The target was Probable steroid-binding protein 3, from Pentapetalae.

Target sequence: MYPSASSSVTIRRIKAQKESLQNKDSNSPTQSSHFTSPNNKLVFSLLQTPFFLRSISKTTMEFTLQQLKQYDGTDSSKPIYVAIKGRVFDVSTGNTFYGPGGAYALFAGKDASRALAKMSKNEDDVVSNIDGLSDKEIEVLADWEKKFEAKYPVVGRVV

Starting minibinder sequence: SIKEKQIEEIMDQAEALAVLNGEDEEDAEFNLRFLRMFVMQGDNKQAIKVIKQLLKIFKKNVKENPDNEDVISFFKSFKKEFKKLLQ

Here is the predicted structure of the unmutated complex.
Amino acid sequence: MYPSASSSVTIRRIKAQKESLQNKDSNSPTQSSHFTSPNNKLVFSLLQTPFFLRSISKTTMEFTLQQLKQYDGTDSSKPIYVAIKGRVFDVSTGNTFYGPGGAYALFAGKDASRALAKMSKNEDDVVSNIDGLSDKEIEVLADWEKKFEAKYPVVGRVV
Amino acid sequence: SIKEKQIEEIMDQAEALAVLNGEDEEDAEFNLRFLRMFVMQGDNKQAIKVIKQLLKIFKKNVKENPDNEDVISFFKSFKKEFKKLLQ
């Protein structure tokens, strides 16, 4: 079963099928009154989930750049963090990329703002300083921040 | 260049594999954006490293979904294109 000329058609079919599934009928909403009114049982239930508890805890933490270094993936008992525009992201779900020897390991435990803005692999650019960046480089950085927000939870900020 | 065209083919196949594995298109694009960044910097070593790590992820997904012929077929194609890139 080799991807030949037919693989292009198959790829387009898969993407179209995936888009159809993701375009679920939004005018067929669940009858969920808990979105429009406070429900103490629902709120209490959400507070007990590990995801909610981690989200609350993570948004209140502050890190110096020196403290951030311990979250570089070299200690498997700790999460892996990357800072962008002063926001600390938990990239632990990407440990194959951010852990030691990974393709993104250069960013782990560091502020990647300048490097991402300049699209640079130079370790000297893996710093928080964004002074002197062009308008285009600032836009690139903003786009990277948006993509990190979509993929990884924010757990704090750099102070 | 020839390597840029080979990497574009690999990127298309990686996107299809990610969608088949249940990732949305934006999550799949995340790693491909890094791959493109390394290619633009002329860093073929880092680009190859990203592709190797994607291979590990897709290999795991093939093992976890042994009955999905589309996933297996795209994975074999992805490996084949990567081997060409190493030449």
């Amino acid at each position: 079963m080799y991807p030949s000329a037919s693989s292009s058609v198959t790829i387009r079919r898969i993407k179209a099928q995936k888009e159809s599934l993701q375009n679920k009928d939004s005018n067929s909403p669940t009858q969920s009154s808990h979105f429009t009114s406070p429900n103490n049982k629902l709120v209490f239930s959400l507070l007990q989930t590990p995801f909610f508890l981690r989200s609350i805890s993570k948004t209140t933490m502050e890190f110096t750049l020196q403290q951030l270094k311990q979250y570089d993936g070299t200690d498997s008992s700790k999460p892996i963090y990357v800072a962008i525009k002063g926001r600390v992201f938990d990239v632990s779900t990407g440990n194959t990329f951010y852990g030691p020897g990974g393709a993104y390991a250069l960013f782990a435990g560091k502020d990647a703002s300048r490097a991402l803005a300049k699209m640079s692999k130079n370790e000297d650019d893996v710093v928080s300083n964004i002074d002197g960046l062009s308008d285009k480089e600032i836009e690139v950085l903003a786009d990277w921040e948006k993509k990190f927000e979509a993929k990884y939870p924010v757990v704090g900020r750099v102070v | 260049s020839i390597k840029e065209k080979q990497i574009e083919e690999i990127m298309d196949q990686a996107e299809a594999l990610a969608v088949l594995n249940g990732e949305d298109e934006e999550d799949a694009e995340f790693n491909l954006r890094f791959l493109r960044m390394f290619v633009m910097q002329g860093d073929n070593k880092q680009a190859i490293k990203v592709i190797k790590q994607l291979l590990k992820i897709f290999k795991k997904n093939v093992k976890e979904n042994p009955d999905n012929e589309d996933v297996i077929s795209f994975f074999k194609s992805f490996k084949k294109e990567f081997k060409k890139l190493l030449q």

All structures and outcomes here were computed rather than measured, with each change in binding reflecting how a structure prediction model rated the variant's interface.

## Round 1: Positions 25 and 34

The first variant carried Glu25Arg+Phe34Leu, both in binder helix 2. Glu25 had only grazed target Lys15, whereas Phe34 had nestled among target Tyr104, Phe107, Leu116, Trp144 and Phe148. The variant was a far poorer predicted binder, with no reliable placement, so the starting sequence remained the working design. Leucine may have underfilled this aromatic pocket, although the charge reversal could also have contributed.

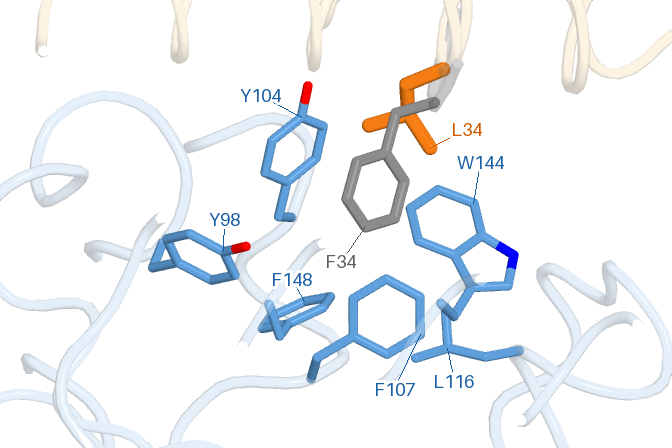
Phe34Leu is overlaid on the earlier pose among target Tyr104, Phe107, Trp144 and Phe148, with the old side chain gray, the new one orange and target residues blue. Each close-up shows one of several predicted models, with close polar atoms joined by dashes; the description keeps to bonds found in a majority of the models.

## Round 2: Positions 15, 34 and 50

Glu15Asp+Phe34Tyr+Val50Ile revisited the pocket residue. In helix 1, Glu15 had formed a salt bridge with target Lys15; in helix 3, Val50 had brushed target Phe97, Ala103 and Tyr104. The combination came out far behind in the prediction and could not be docked with confidence. Burying tyrosine's hydroxyl may have been costly, and the shorter aspartate may have strained the salt bridge.

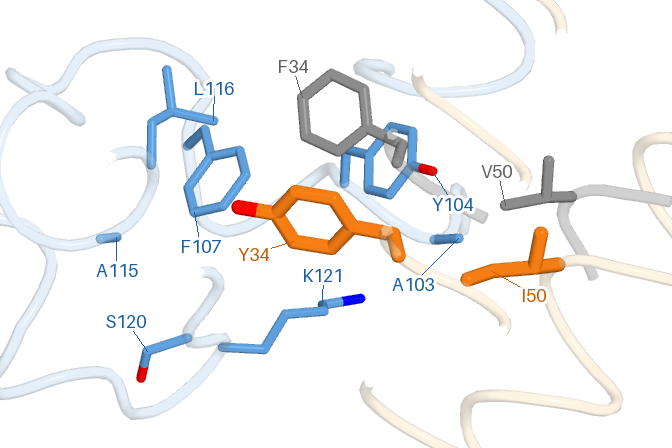
Phe34Tyr and Val50Ile are shown with target Ala103, Tyr104, Phe107 and Leu116.

## Round 3: Positions 33 and 38

Arg33Tyr+Phe38Met altered helix 2. Arg33 had paired with target Asp143 and lain against Trp144 and the like-charged Lys147, while Phe38 had rested on target Tyr104. By the score this variant was greatly inferior, and its pose was uncertain. Giving up a salt bridge and an aromatic contact perhaps outweighed any relief of charge repulsion.

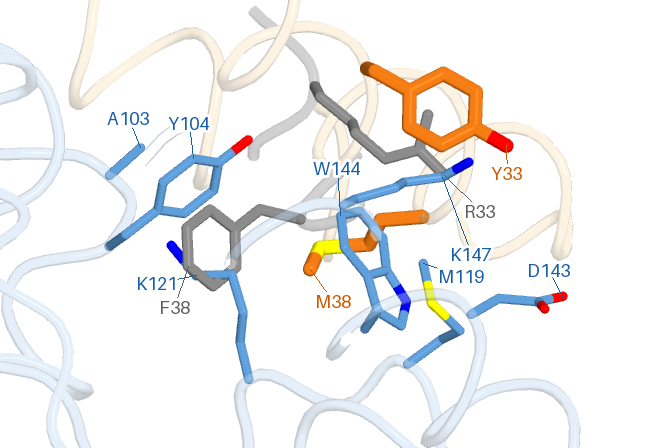
Arg33Tyr and Phe38Met appear beside target Tyr104, Asp143, Trp144 and Lys147.

## Round 4: Positions 30 and 49

Next came Phe30Tyr+Lys49Glu. Phe30, in helix 2, had contacted target Lys147, Phe148, Lys151 and Tyr152, and Lys49, in helix 3, had leaned on target Ala103. The pair fell far behind in the prediction, leaving no dependable contacts to inspect. Either the added hydroxyl or the reversed charge could have been responsible.

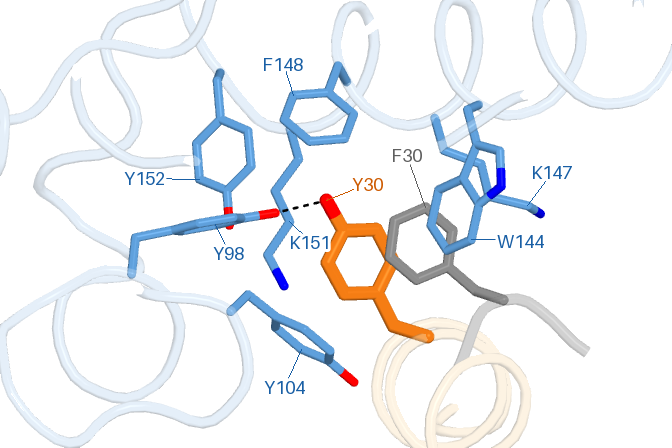
Phe30Tyr is shown against target Lys147, Phe148, Lys151 and Tyr152.

## Round 5: Positions 15 and 53

Glu15Tyr+Gln53Phe replaced two polar residues with aromatics. Glu15 had paired with target Lys15. Gln53, in helix 3, had hydrogen-bonded to the target backbone at Thr96 and Ala103 while touching Phe97 and Gly102. The result was a much poorer predicted binder with no settled pose. A phenylalanine side chain cannot make those hydrogen bonds, a plausible cost alongside the missing charge at binder position 15.

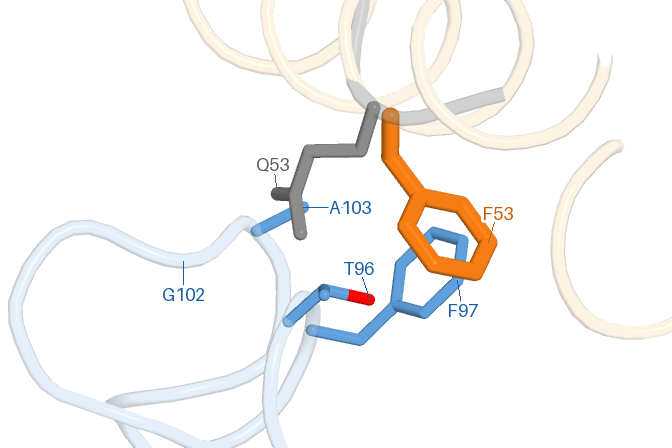
Gln53Phe is overlaid on the earlier pose near target Thr96, Phe97, Gly102 and Ala103.

## Round 6: Positions 5 and 16

Both substitutions in Lys5Glu+Ala16Thr lay in helix 1. Lys5 had made no lasting contact with the target, and Ala16 had sat against target Ile11. This variant came out ahead in the prediction and became the working design. Thr16 kept the contact with target Ile11, and binder Gln53 gained packing against target Thr96. The larger threonine may have fitted the target helix more snugly, but the contacts did not reveal which substitution helped.

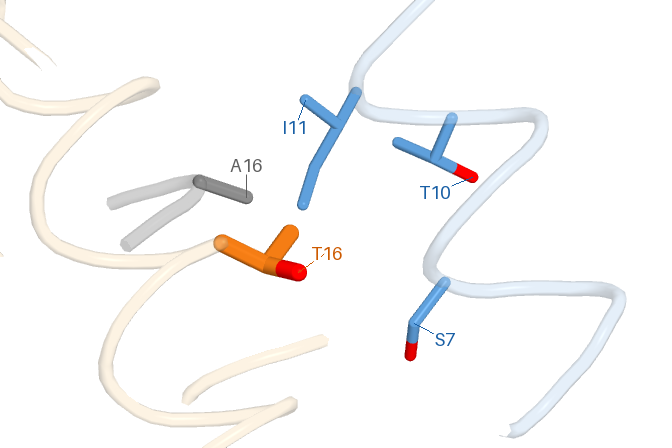
Ala16Thr appears beside target Ser7, Thr10 and Ile11.

## Round 7: Positions 20 and 30

Leu20His+Phe30Tyr was built on the new working design. Leu20, in helix 1, had met target Ile14, and Phe30 still lay by target Phe148 and Tyr152. The variant was far inferior by the score and lacked a trustworthy pose. Polar histidine probably suited an isoleucine neighbor poorly, though Phe30Tyr had now featured in two large losses.

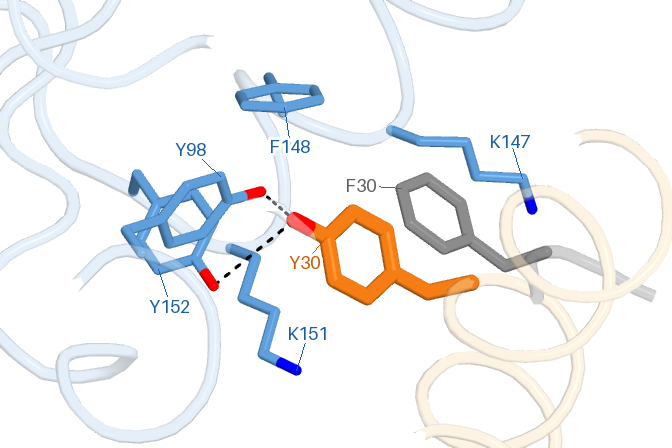
Phe30Tyr is drawn with target Tyr98, Phe148, Lys151 and Tyr152.

## Round 8: Positions 4 and 30

Glu4Phe+Phe30Asn changed a helix 1 residue with no stable target partner, along with the ring lying against target Lys147, Phe148, Lys151 and Tyr152. The prediction put it far behind, without a clear binding mode. Asparagine was perhaps too polar for a patch made of aromatic rings and the hydrocarbon stems of lysines.

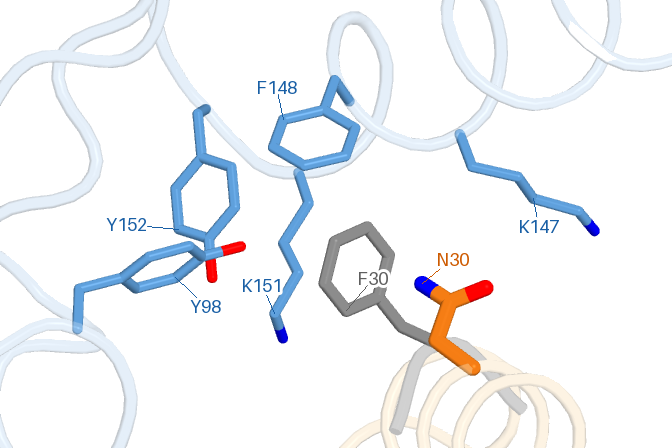
Phe30Asn is overlaid on the earlier pose by target Lys147, Phe148, Lys151 and Tyr152.

## Round 9: Positions 41, 49 and 53

Gln41Glu+Lys49Ile+Gln53Thr followed. Gln41, in a binder loop, had hydrogen-bonded to the backbone of target Met119, while Lys49 and Gln53 had engaged the target around Gly102 and Ala103. This was a far poorer predicted binder, and its placement was unreliable. Charged glutamate cannot donate a side-chain hydrogen bond and threonine has less reach than glutamine, so bonds to the target backbone may have suffered at both sites.

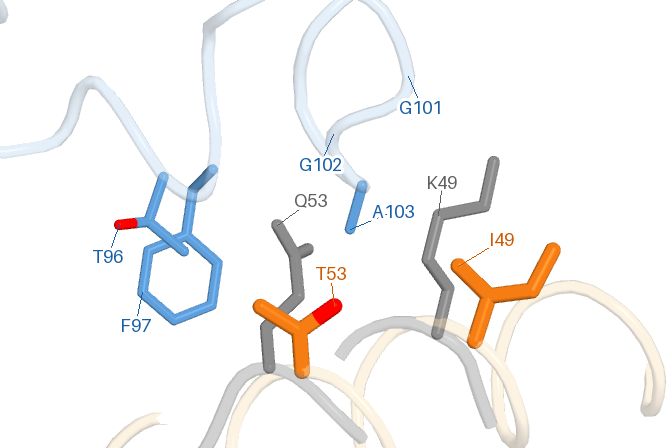
Gln53Thr and Lys49Ile are overlaid on the earlier pose near target Thr96, Phe97, Gly102 and Ala103.

## Round 10: Positions 20 and 37

Leu20Ile+Met37Tyr reshaped two hydrophobic residues. Leu20 had touched target Ile14, and Met37, in helix 2, had touched target Met119. The variant proved greatly inferior by the score, with no convincing pose. A rigid ring may not have fitted where flexible methionine had, or isoleucine's branching may have disturbed helix 1.

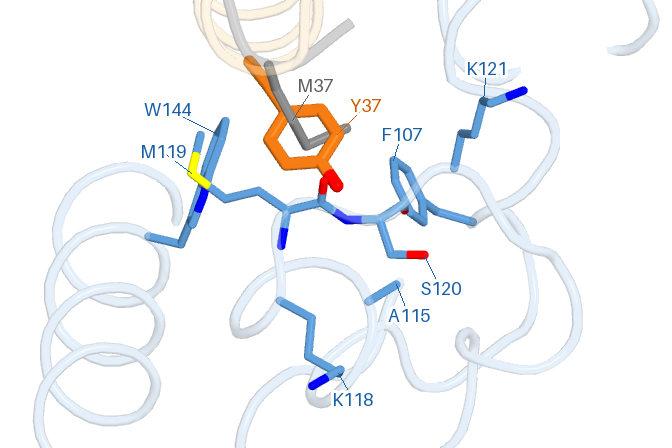
Met37Tyr is overlaid on the earlier pose among target Phe107, Met119, Ser120 and Trp144.

## Round 11: Positions 6 and 33

In Gln6Ile+Arg33His, the helix 1 glutamine had lacked a steady target partner, while the arginine had formed a salt bridge with target Asp143 and rested on Trp144. The variant was a better predicted binder, and both substitutions were carried forward.

His33 hydrogen-bonded to target Asp143 and packed against Trp144 and Lys147. Binder Thr16 gained a hydrogen bond to target Ser7 and contact with Thr10, although some contacts lapsed, including the salt bridge from binder Glu29 to target Lys147. Mostly neutral histidine plausibly satisfied the aspartate without placing positive charge beside that lysine, but Gln6Ile may have shared the credit.

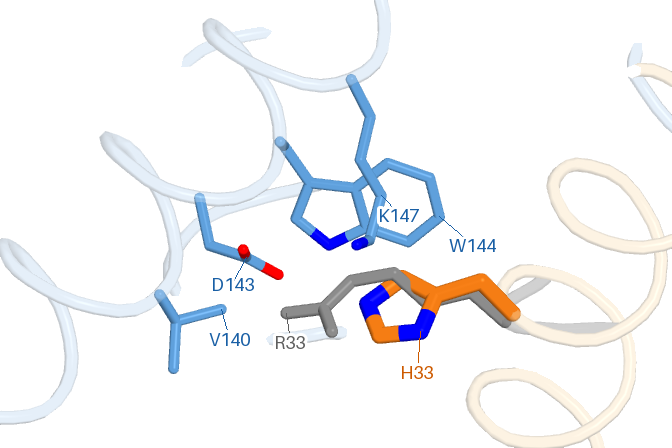
Arg33His is shown with target Asp143, Trp144 and Lys147.

## Round 12: Positions 12, 30 and 46

Asp12Glu+Phe30Met+Gln46Asn spanned three helices. Asp12 and Gln46 had only skimmed target Ser7 and Ala103, respectively, and Phe30 had covered its aromatic and lysine patch. The variant came out far behind in the prediction. Met30 kept target Lys147, Phe148 and Lys151 but lost Tyr152, Glu12 found no steady partner, and Asn46 remained marginal. Binder Thr16 also lost its hydrogen bond to target Ser7 and contact with Thr10, suggesting that helix 1 had shifted unfavorably.

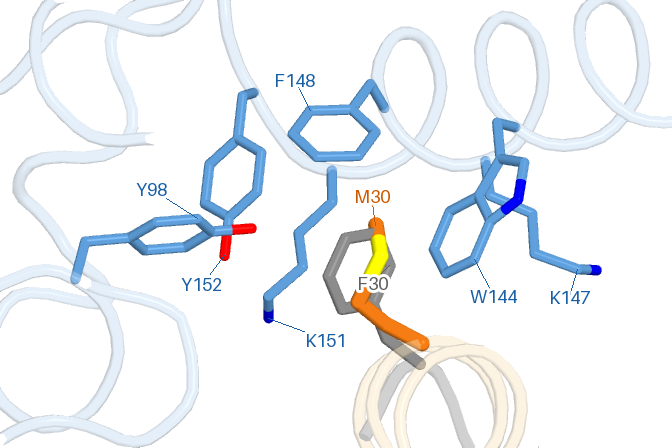
Phe30Met appears among target Lys147, Phe148, Lys151 and Tyr152.

## Round 13: Positions 9 and 33

Glu9Met+His33Arg changed a helix 1 residue without lasting target contacts and restored arginine where histidine had bonded to target Asp143. It was a much poorer predicted binder. Arg33 regained its salt bridge but sat close to the positive target Lys147, and binder Thr16 again lost its hydrogen bond. Together with round 11, this suggested a preference for histidine over arginine, though neither round isolated the exchange.

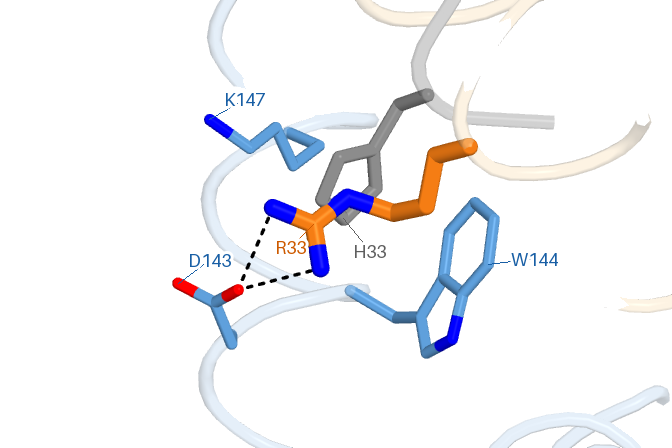
His33Arg is drawn beside target Asp143, Trp144 and Lys147.

## Round 14: Positions 37 and 53

Met37Val+Gln53Trp shrank one side chain and enlarged another. Met37 had lain against target Met119 and Trp144, and Gln53 had bonded to the target backbone at Thr96 and Ala103. By the score the variant was far inferior, and no dependable complex emerged. Valine probably lacked methionine's reach, while bulky tryptophan was unlikely to reproduce glutamine's hydrogen bonding.

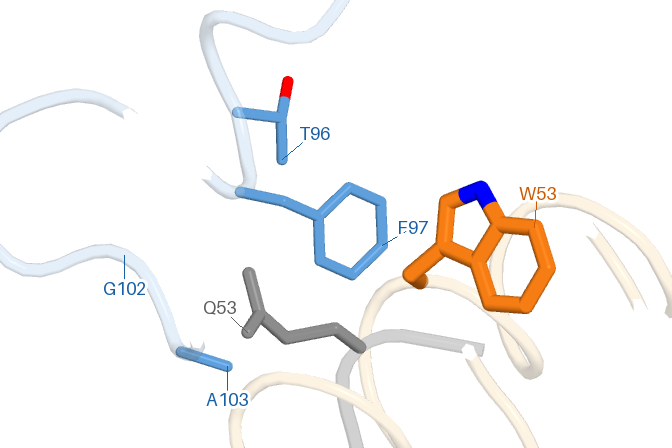
Gln53Trp is shown near target Thr96, Phe97, Gly102 and Ala103.

## Round 15: Positions 30, 41 and 50

Phe30Tyr+Gln41Trp+Val50Tyr placed large aromatics at three sites. Phe30 had occupied the patch around target Phe148, Gln41 had contacted target Met119 through Lys121, and Val50 had rested on target Ala103. The combination landed far behind in the prediction, its pose unresolved. Crowding against the target loops was one possible cause, and the recurring Phe30Tyr another.

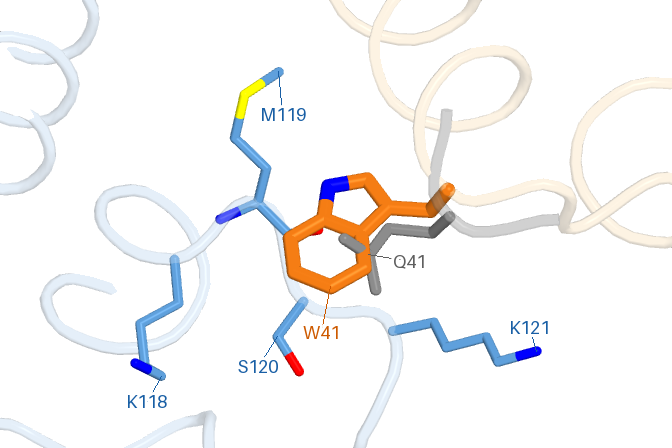
Gln41Trp is overlaid on the earlier pose beside target Met119, Ser120 and Lys121.

## Round 16: Positions 12 and 70

Asp12Gln+Asp70Tyr removed two negative charges. Asp12 had lightly touched target Ser7, and Asp70, in helix 4, had formed a salt bridge with target Arg13. A far poorer predicted binder resulted. Gln12 packed against target Ser7, but binder Thr16 lost its hydrogen bond to that serine, and Tyr70 made no stable contact. Either missing polar interaction could have accounted for the decline.

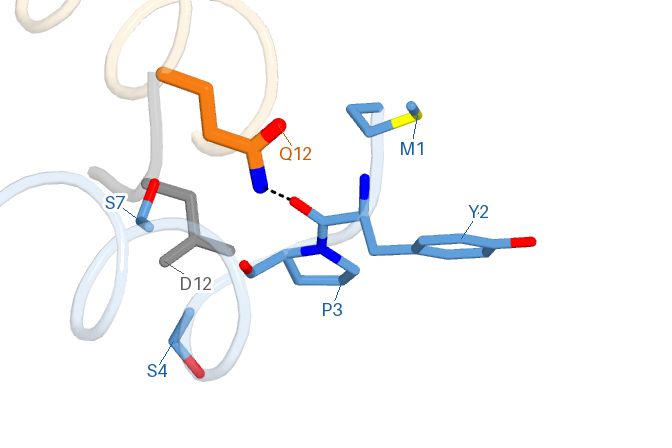
Asp12Gln appears with target Pro3, Ser4 and Ser7.

## Round 17: Positions 38, 49 and 70

Phe38Leu+Lys49Arg+Asp70Gly came next. Phe38 had met target Tyr104, Lys49 had lain along target Gly102 and Ala103, and Asp70 had paired with target Arg13. The variant was greatly inferior by the score and could not be placed reliably. Glycine cannot form a salt bridge and tends to loosen helices, but the lost ring or the bulkier arginine may have mattered as much.

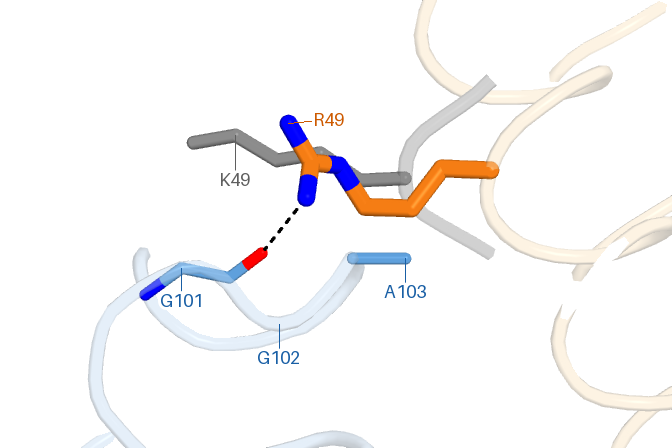
Lys49Arg is drawn against target Gly101, Gly102 and Ala103.

## Round 18: Positions 29, 30 and 43

Glu29Gln+Phe30Val+Asp43Leu altered helix 2 and the following loop. Glu29 no longer had a steady target partner, Phe30 had contacted target Lys147, Phe148, Lys151 and Tyr152, and Asp43 had touched target Lys121. The variant came out ahead in the prediction and became the working design.

Gln29 and Val30 both packed against target Lys147. Val30 also kept target Lys151 but gave up the aromatic neighbors, and Leu43 had no lasting contact. Target Lys151 gained a salt bridge with binder Glu23 and a hydrogen bond from the backbone of binder Asp27. Compact valine may have let this end of helix 2 settle closer, although the three substitutions were never tested separately.

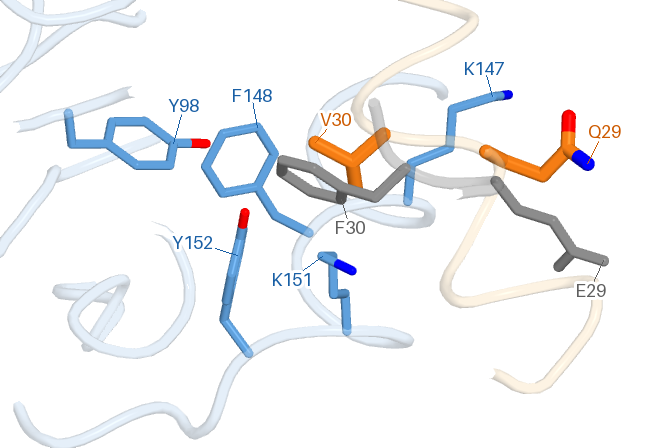
Phe30Val and Glu29Gln are shown with target Lys147, Phe148, Lys151 and Tyr152.

## The final design and its lessons

The best design overall was that of round 18, a far better predicted binder than the start. It carried Lys5Glu+Gln6Ile+Ala16Thr+Glu29Gln+Phe30Val+Arg33His+Asp43Leu.

Final sequence: SIKEEIIEEIMDQAETLAVLNGEDEEDAQVNLHFLRMFVMQGLNKQAIKVIKQLLKIFKKNVKENPDNEDVISFFKSFKKEFKKLLQ

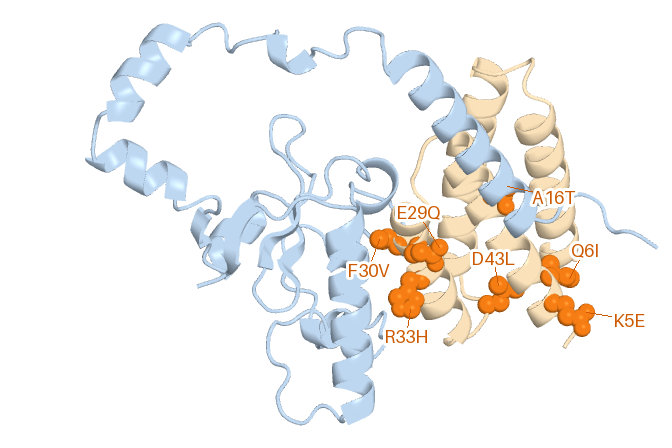
The final complex is shown with the target pale blue, the binder pale orange and the side chains that differ from the start as orange spheres.

Because every round combined substitutions, the preferences at individual positions remained inferences. The predictions favored a hydrophobic center on binder helix 2: Phe34 in the pocket lined by target Tyr104, Phe107, Leu116, Trp144 and Phe148, supported by the binder's flexible Met37 and aromatic Phe38. Variants with leucine or tyrosine at position 34, tyrosine or valine at 37, or methionine or leucine at 38 all fell far behind. Binder Leu20 against target Ile14, and binder Leu54 and Ile57 against target Phe97, extended the nonpolar surface.

Around this center, the predictions favored polar side chains matched to specific partners. Binder Gln41, Lys49 and Gln53 bonded to the target backbone, binder Thr16 to target Ser7, and binder Asp70 to target Arg13. Near target Asp143, Lys147 and Lys151, the preferred binder residues were largely uncharged: glutamine at 29, compact nonpolar valine at 30 and hydrogen-bonding histidine at 33.

On the same evidence, the binder changes to avoid were tyrosine, asparagine or methionine at 30, arginine or tyrosine at 33, large aromatics at 41, 50 or 53, loss of the negative charge at 70, and substitutions that cost Thr16 its hydrogen bond to the target.